Swapping side chains on a minibinder for an Anaeroplasma dihydroxyacetone kinase family protein

The target is a dihydroxyacetone kinase family protein from Anaeroplasma, and the sequence used here may be just one domain of it. The site is a stretch of beta sheet with neighbouring loops and helices, mixing hydrophobic patches with many acidic side chains. All structures and binding outcomes below are computed predictions, and none comes from an assay.

Target sequence: MVKEHTSLVEFKFDTQLLIDIADGDIDDAEDSLREFILNELVGDSLVIAAIEGEDKYGNPENFIKVHFHTNEPWLLLAKGQEMGDIYDIVVENMQRQADGLKG

Starting binder, 76 residues: SSEVIKRLRELQEKFKKALENGEDPKEAEKIYLKFLEENIEKLRKEGGRDEIDELFDEARKFLNFLAEEAIRRASQ

The predicted pose of the binder on its target:
Amino acid sequence: MVKEHTSLVEFKFDTQLLIDIADGDIDDAEDSLREFILNELVGDSLVIAAIEGEDKYGNPENFIKVHFHTNEPWLLLAKGQEMGDIYDIVVENMQRQADGLKG
Amino acid sequence: SSEVIKRLRELQEKFKKALENGEDPKEAEKIYLKFLEENIEKLRKEGGRDEIDELFDEARKFLNFLAEEAIRRASQ
Repeated sequence: MVKEHTSLVEFKFDTQLLIDIADGDIDDAEDSLREFILNELVGDSLVIAAIEGEDKYGNPENFIKVHFHTNEPWLLLAKGQEMGDIYDIVVENMQRQADGLKG
Repeated sequence: SSEVIKRLRELQEKFKKALENGEDPKEAEKIYLKFLEENIEKLRKEGGRDEIDELFDEARKFLNFLAEEAIRRASQ
């Protein structure tokens, strides 16, 4: 096989989500997620933020937001769901977008 | 705060110009991610979910742009 890397996207999926952290120290949760991604997943462009807040009733509303480029986004989503309820999920296929298709 | 977002956009423009001058998008990404990490902590202390969402929106667009640029160069 000759090279077929013209327009090849290294990490195909632009993956972003929120994880609702109901219990525990949110910094520990962020550290746990960061270590999981860096040690168990393959990708780049990792951005993580841990946010502490309150809902309109004054209850804690703590979440982690994460962005990552990876070829196995389902692994990140599954890890997120283990940690808390996931929402605002984005998975877009950058290889399809680079090829002029819907990602 | 809006000041972090303004500086983020200034950094983005600086990197766009550097890329036009042949600089490596992977090196730009490394510096950009460090800038994000430092400023995420500032925004967390300032308590703004909306500001974090805005930062992520800006960062997502730019990180995707850098990935596309790296692809273009690898395919040349």

The binder meets the site with its second helix (contacts from Lys26 to Arg44) and its third (from Arg49 onward). Each round makes one swap in the binder and compares it with the parent sequence, meaning the best design so far. A swap is carried forward only if it improves on that parent.

The first round is p.Asp53Thr, in the third helix, where the aspartate forms a salt bridge with target Lys65. If this swap is made, binding is likely to be poorer. Threonine hardly reaches Lys65, so it probably gives up the charge pair without supplying anything in its place.

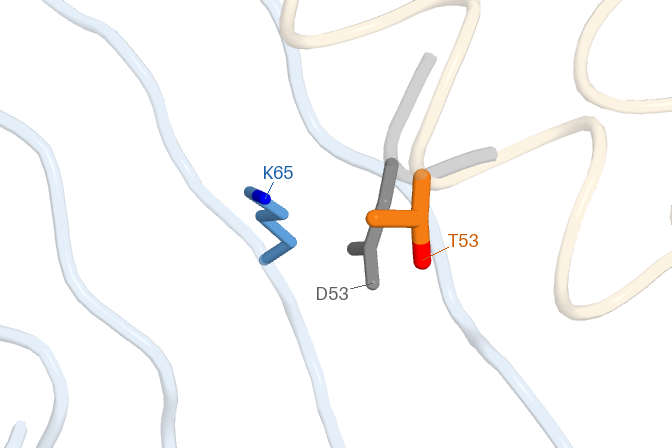
The p.Asp53Thr swap beside target Lys65, with the old side chain in gray, the new one in orange and target residues in blue. Only one of the repeated predictions is pictured each time, with dashes for its possible hydrogen bonds; the description keeps to bonds found in a majority of the models.

Next door, p.Ile52Phe replaces a side chain that rests on target Ile51. For this variant, the predicted affinity declines sharply. The ring touches more of the target, adding Ala49, Phe63 and Lys65, but its bulk may stop the helix from settling against the sheet. More contact need not mean a better fit.

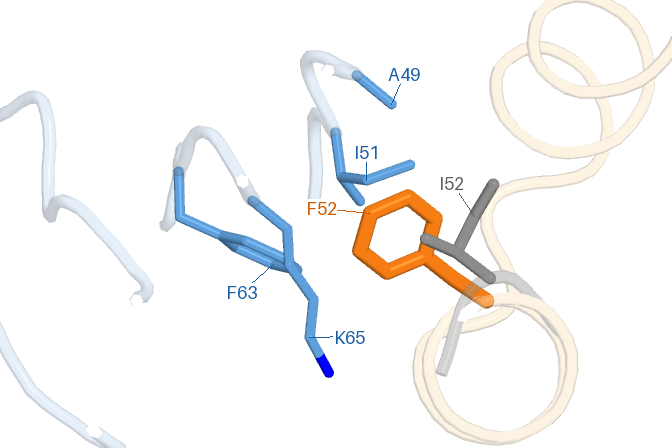
Position 52 in p.Ile52Phe, with target Ala49, Ile51, Phe63 and Lys65.

The following round concerns p.Glu29Leu in the second helix, where glutamate hydrogen bonds to and packs against target Ser45 while sitting near the like-charged Asp44. Modelled binding holds, and the parent stays. Leucine only grazes those residues; binder Lys26 loses its salt bridges to target Glu10 and Asp44, while binder Ala67 gains contact with Met94. Relief from repulsion may roughly cancel the lost polar contacts.

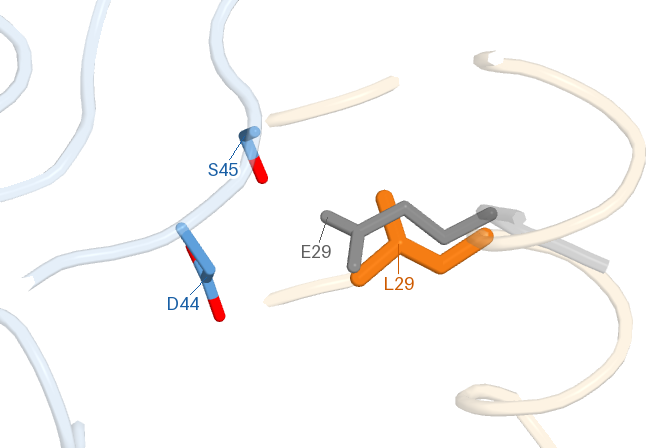
Target Asp44 and Ser45 next to p.Glu29Leu.

With p.Asn64Asp, the residue replaced is a third-helix asparagine that hydrogen bonds to target Asp14 and His69 and leans on Met94. Binding is likely to be much poorer after this swap. Aspartate loses those contacts and puts a negative charge near Asp14, and several second-helix contacts disappear too. The shape hardly changes, so the likely cause is trading an amide that can donate hydrogen bonds for a carboxylate that repels its neighbour.

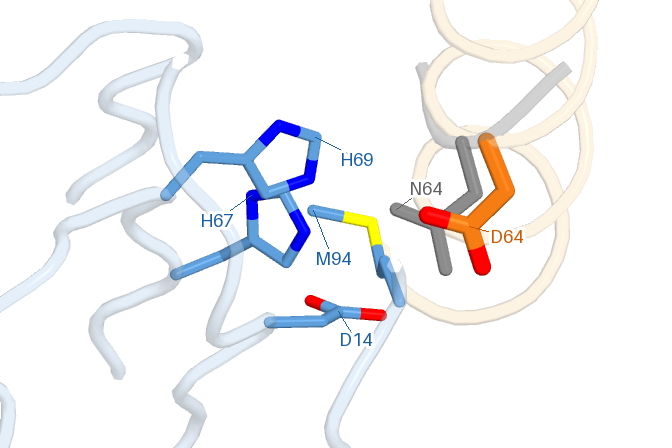
The p.Asn64Asp swap among target Asp14, His67, His69 and Met94.

The swap p.Arg49Glu reverses the charge of a residue that pairs with target Glu61 and lies against Phe63. Computed affinity declines. Glutamate packs on Ile51 and Phe63, but the salt bridge is gone, as is the one from binder Lys26 to target Asp44. An acid is plausibly unwelcome this close to Glu61.

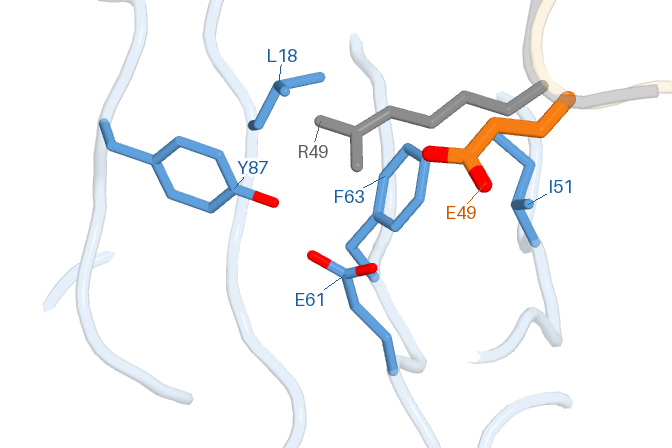
Position 49 in p.Arg49Glu, with target residues including Ile51, Glu61 and Phe63.

Farther along the third helix comes p.Glu68Phe, at a glutamate with no stable contact to the target. Here predicted binding improves. The ring settles on target Met94 and Ala98, probably covering a hydrophobic patch on a target helix that glutamate could not use. Binder Arg49 loses its bridge to Glu61 in this model, but Phe68 is carried forward into the new parent sequence.

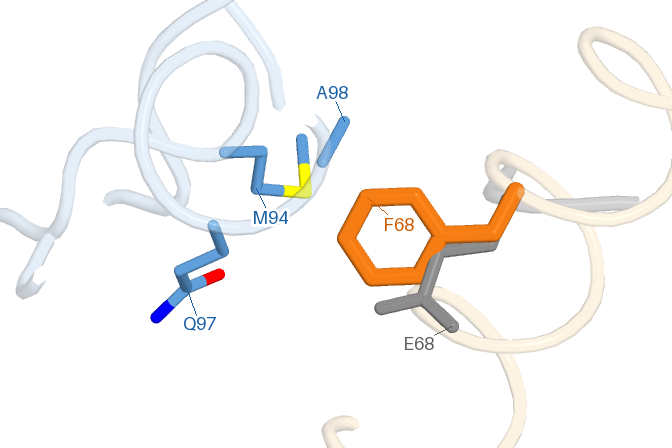
The p.Glu68Phe swap with target Met94, Gln97 and Ala98.

Back in the second helix, p.Lys26Phe replaces a lysine that, in this parent, forms a salt bridge with target Glu10. With this swap, binding is likely to be weaker. The phenylalanine finds no lasting partner, which makes sense if this acidic loop region offers a charge to pair with but little for a ring to lie on.

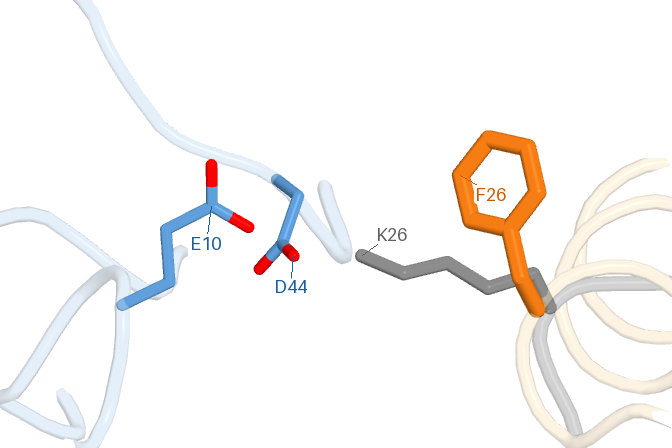
Target Glu10 and Asp44 near p.Lys26Phe.

Then comes p.Phe56Trp, in the middle of the interface, where phenylalanine lies across target Val47, Ile48, Ala49, Lys65, Val66 and His67. For this variant, modelled affinity falls steeply. Tryptophan touches the same residues, but binder Leu36 comes off target Val47 and binder Ile52 off Ala49, despite some new polar contacts elsewhere. The larger ring may be wedging its neighbours away from the sheet.

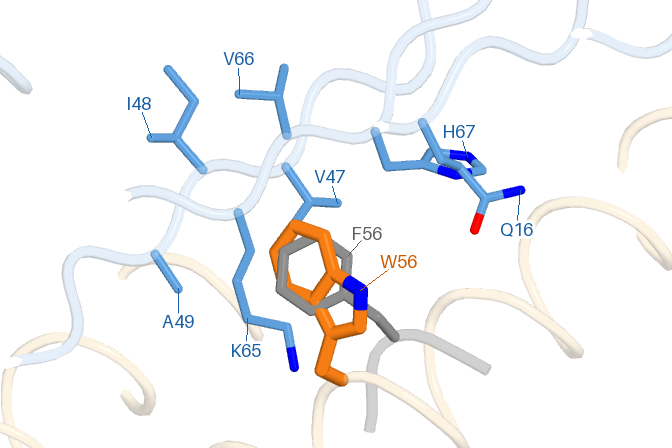
The p.Phe56Trp swap with target Val47 to Ala49 and Lys65 to His67.

Near the binder's C-terminus, p.Ser75Asn changes a serine that just brushes target Ser7. Predicted binding holds, so the serine stays. Asparagine makes no persistent contact, consistent with a position at the fringe of the site.

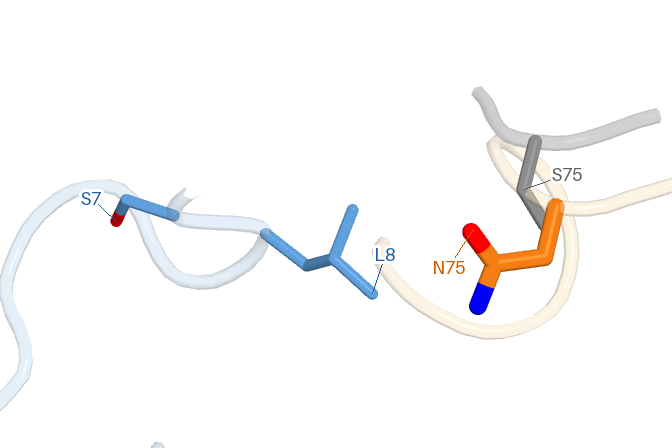
Target Ser7 and Leu8 beside p.Ser75Asn.

One helical turn earlier, p.Ile71Ala trims a side chain that packs against the target loop at Ser7, Leu8 and Val9. If this swap is made, binding is likely to be better. Alanine still touches Ser7 and Val9, while binder Phe68 adds target Gln97 and binder Glu29 gains a hydrogen bond to the Ser45 backbone. The smaller residue may let the helices seat more comfortably. Ala71 joins Phe68 in the parent sequence.

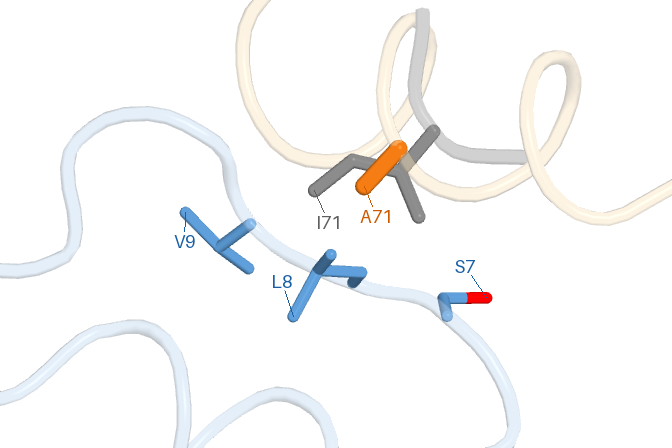
The p.Ile71Ala swap against target Ser7, Leu8 and Val9.

Position 53 returns with p.Asp53Leu, again replacing the aspartate paired with target Lys65. Computed affinity holds steady, and the parent is unchanged. Leucine loses the salt bridge but reaches target Ile51 and Phe63. That hydrophobic packing seems to compensate in a way the shorter threonine could not.

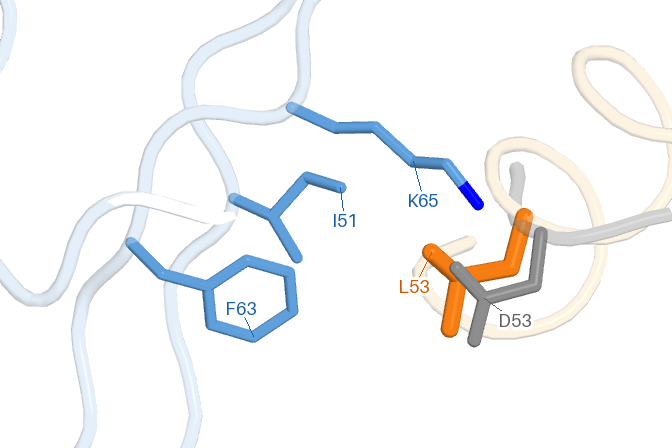
Position 53 in p.Asp53Leu, with target Ile51, Phe63 and Lys65.

The next swap is p.Arg49Lys. In the current parent, the arginine packs on target Ile51 and Phe63 and once again pairs with Glu61. Modelled binding holds, so the swap is not kept. Lysine retains the packing without the salt bridge, suggesting that this charge pair contributes little.

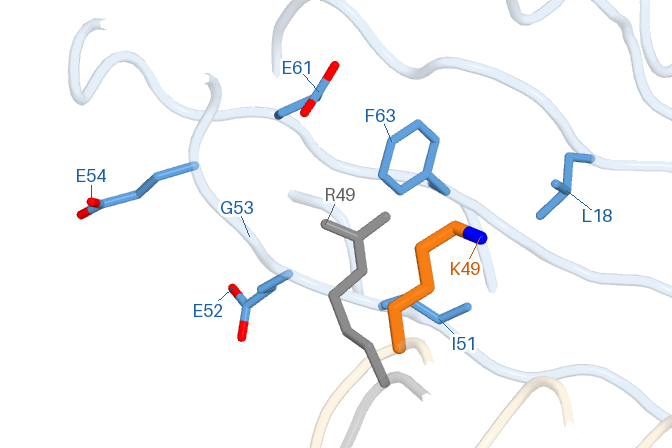
The p.Arg49Lys swap with target residues including Ile51, Glu61 and Phe63.

With p.Arg49Val, that same arginine and its contacts to target Ile51, Phe63 and Glu61 give way to a short, neutral side chain. Binding is likely to be comparable, and arginine stays. Valine touches only Ile51. Since neither length nor positive charge seems necessary, the earlier glutamate result looks more like a penalty for adding an acid than for losing the bridge.

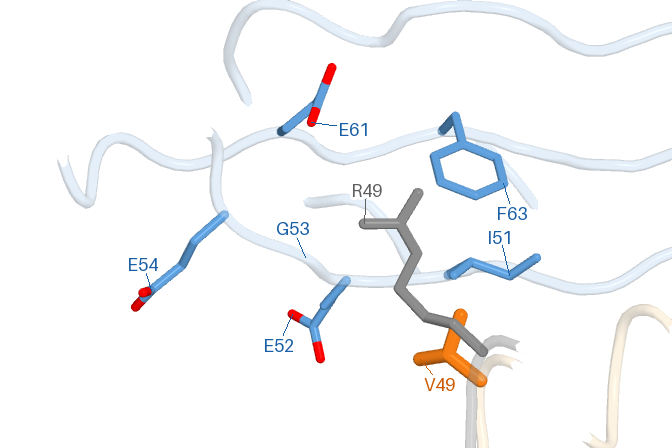
Target Ile51, Glu61, Phe63 and nearby residues around p.Arg49Val.

At the helix end, p.Ser75Asp replaces a serine now in faint contact with target Thr6 and Ser7. The predicted affinity stays level, leaving the parent as it is. Aspartate packs on Ser7, while binder Phe68 loses touch with Gln97. As with asparagine, the position appears too peripheral to matter much.

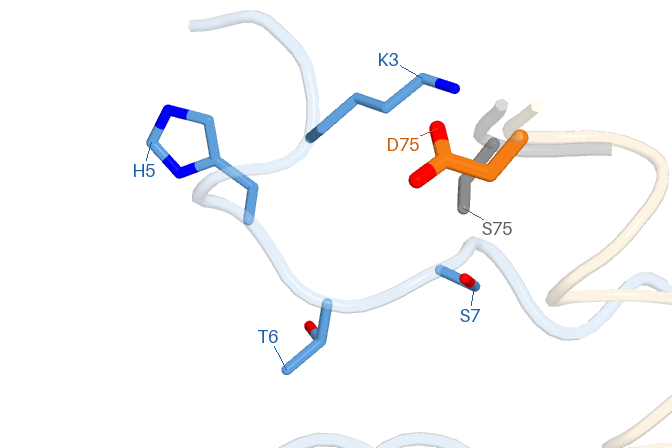
The p.Ser75Asp swap near target Lys3, His5, Thr6 and Ser7.

The round after that examines p.Leu63Ala, which shortens a third-helix leucine resting on target Ser45. Computed binding worsens greatly. Alanine barely reaches Ser45, His67 and His69; binder Glu29 also loses its hydrogen bond to the Ser45 backbone, and binder Leu36 leaves Val47. Leucine probably fills space that supports the second helix's contacts, making it more important than its own modest contact suggests.

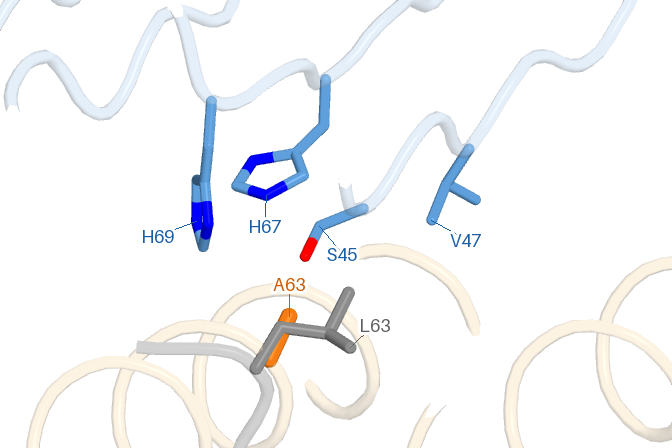
Position 63 in p.Leu63Ala, with target Ser45, Val47, His67 and His69.

In p.Arg60Asn, the outgoing arginine forms salt bridges with target Asp14 and Glu92 and packs on Asp14 and His67. If this swap is made, binding is likely to be about the same, so it is not adopted. Asparagine packs against and hydrogen bonds to Gln16 and His67 instead. This polar part of the sheet apparently accepts either set of partners.

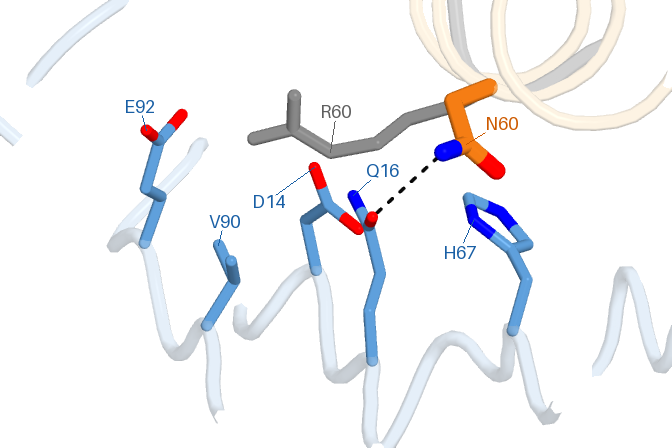
The p.Arg60Asn swap with target Asp14, Gln16, His67, Val90 and Glu92.

The swap p.Phe56Asn puts a small polar residue in place of the ring spanning target Val47 to Ala49 and Lys65 to His67. For this variant, predicted affinity declines. Asparagine keeps only Lys65, and binder Leu36 again loses Val47; a new bridge from binder Asp57 to Lys65 does not make up the difference. Together with tryptophan, this suggests the spot needs hydrophobic coverage of about phenylalanine's size.

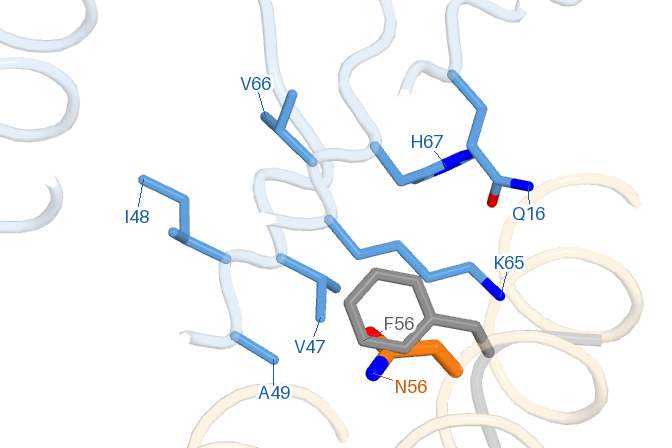
Target Val47 to Ala49 and Lys65 to His67 around p.Phe56Asn.

In the second helix, p.Arg44Lys replaces an arginine that bridges to target Asp27 and Glu52, packs on Ala50 and hydrogen bonds to its backbone. Modelled binding holds, and the parent stands. Lysine pairs with Asp27 and Glu30, so this acidic cluster seems able to accommodate either positive side chain.

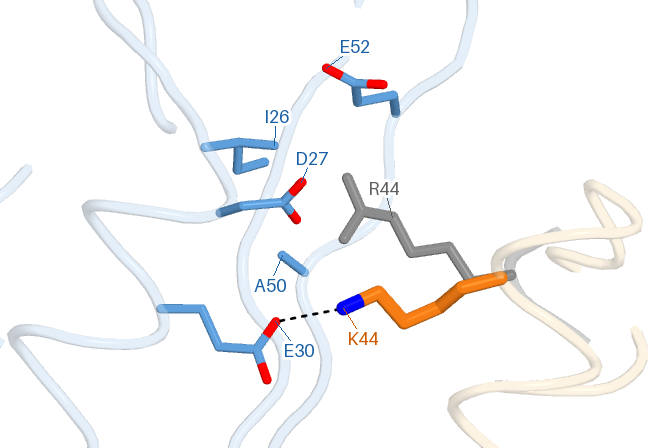
The p.Arg44Lys swap with target Ile26, Asp27, Glu30, Ala50 and Glu52.

The best design overall carries p.Glu68Phe and p.Ile71Ala. It is predicted to bind far better than the starting design, and its interface is modelled with confidence.

Final binder: SSEVIKRLRELQEKFKKALENGEDPKEAEKIYLKFLEENIEKLRKEGGRDEIDELFDEARKFLNFLAFEAARRASQ

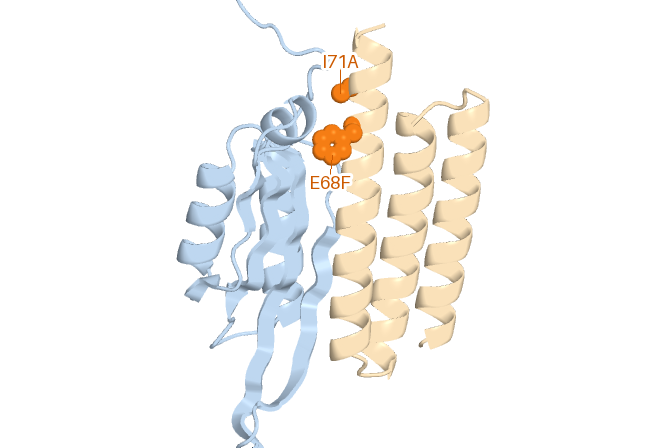
The final complex, with the target in pale blue, the binder in pale orange and the side chains that differ from the start as orange spheres.

So what does this target want? The predictions favor a closely fitted hydrophobic centre: phenylalanine at binder position 56 on the sheet, isoleucine rather than a ring at 52, and leucine at 63 against target Ser45. Binder Leu33, Leu36 and Ile40 pack alongside, though they are never swapped, and every variant that loses the contact between Leu36 and target Val47 is predicted to bind worse. Toward the end of the third helix, the models favor a ring at 68 over target Met94 and Ala98, and a small residue at 71 against the Ser7 to Val9 loop.

Among the binder's polar positions, the predictions favor keeping Asn64 as a hydrogen-bonding partner for target Asp14 and His69, and Lys26 facing Glu10 and Asp44. Position 53 can use either a salt bridge or leucine packing, 44 takes arginine or lysine, and 29, 60 and 75 tolerate the alternatives tried. What the models disfavor is an acid at 49 or 64 facing the target's own acids, extra bulk at 52 or 56, small replacements at 56 or 63, and swaps at 26 or 53 that give up a salt bridge without gaining packing in return.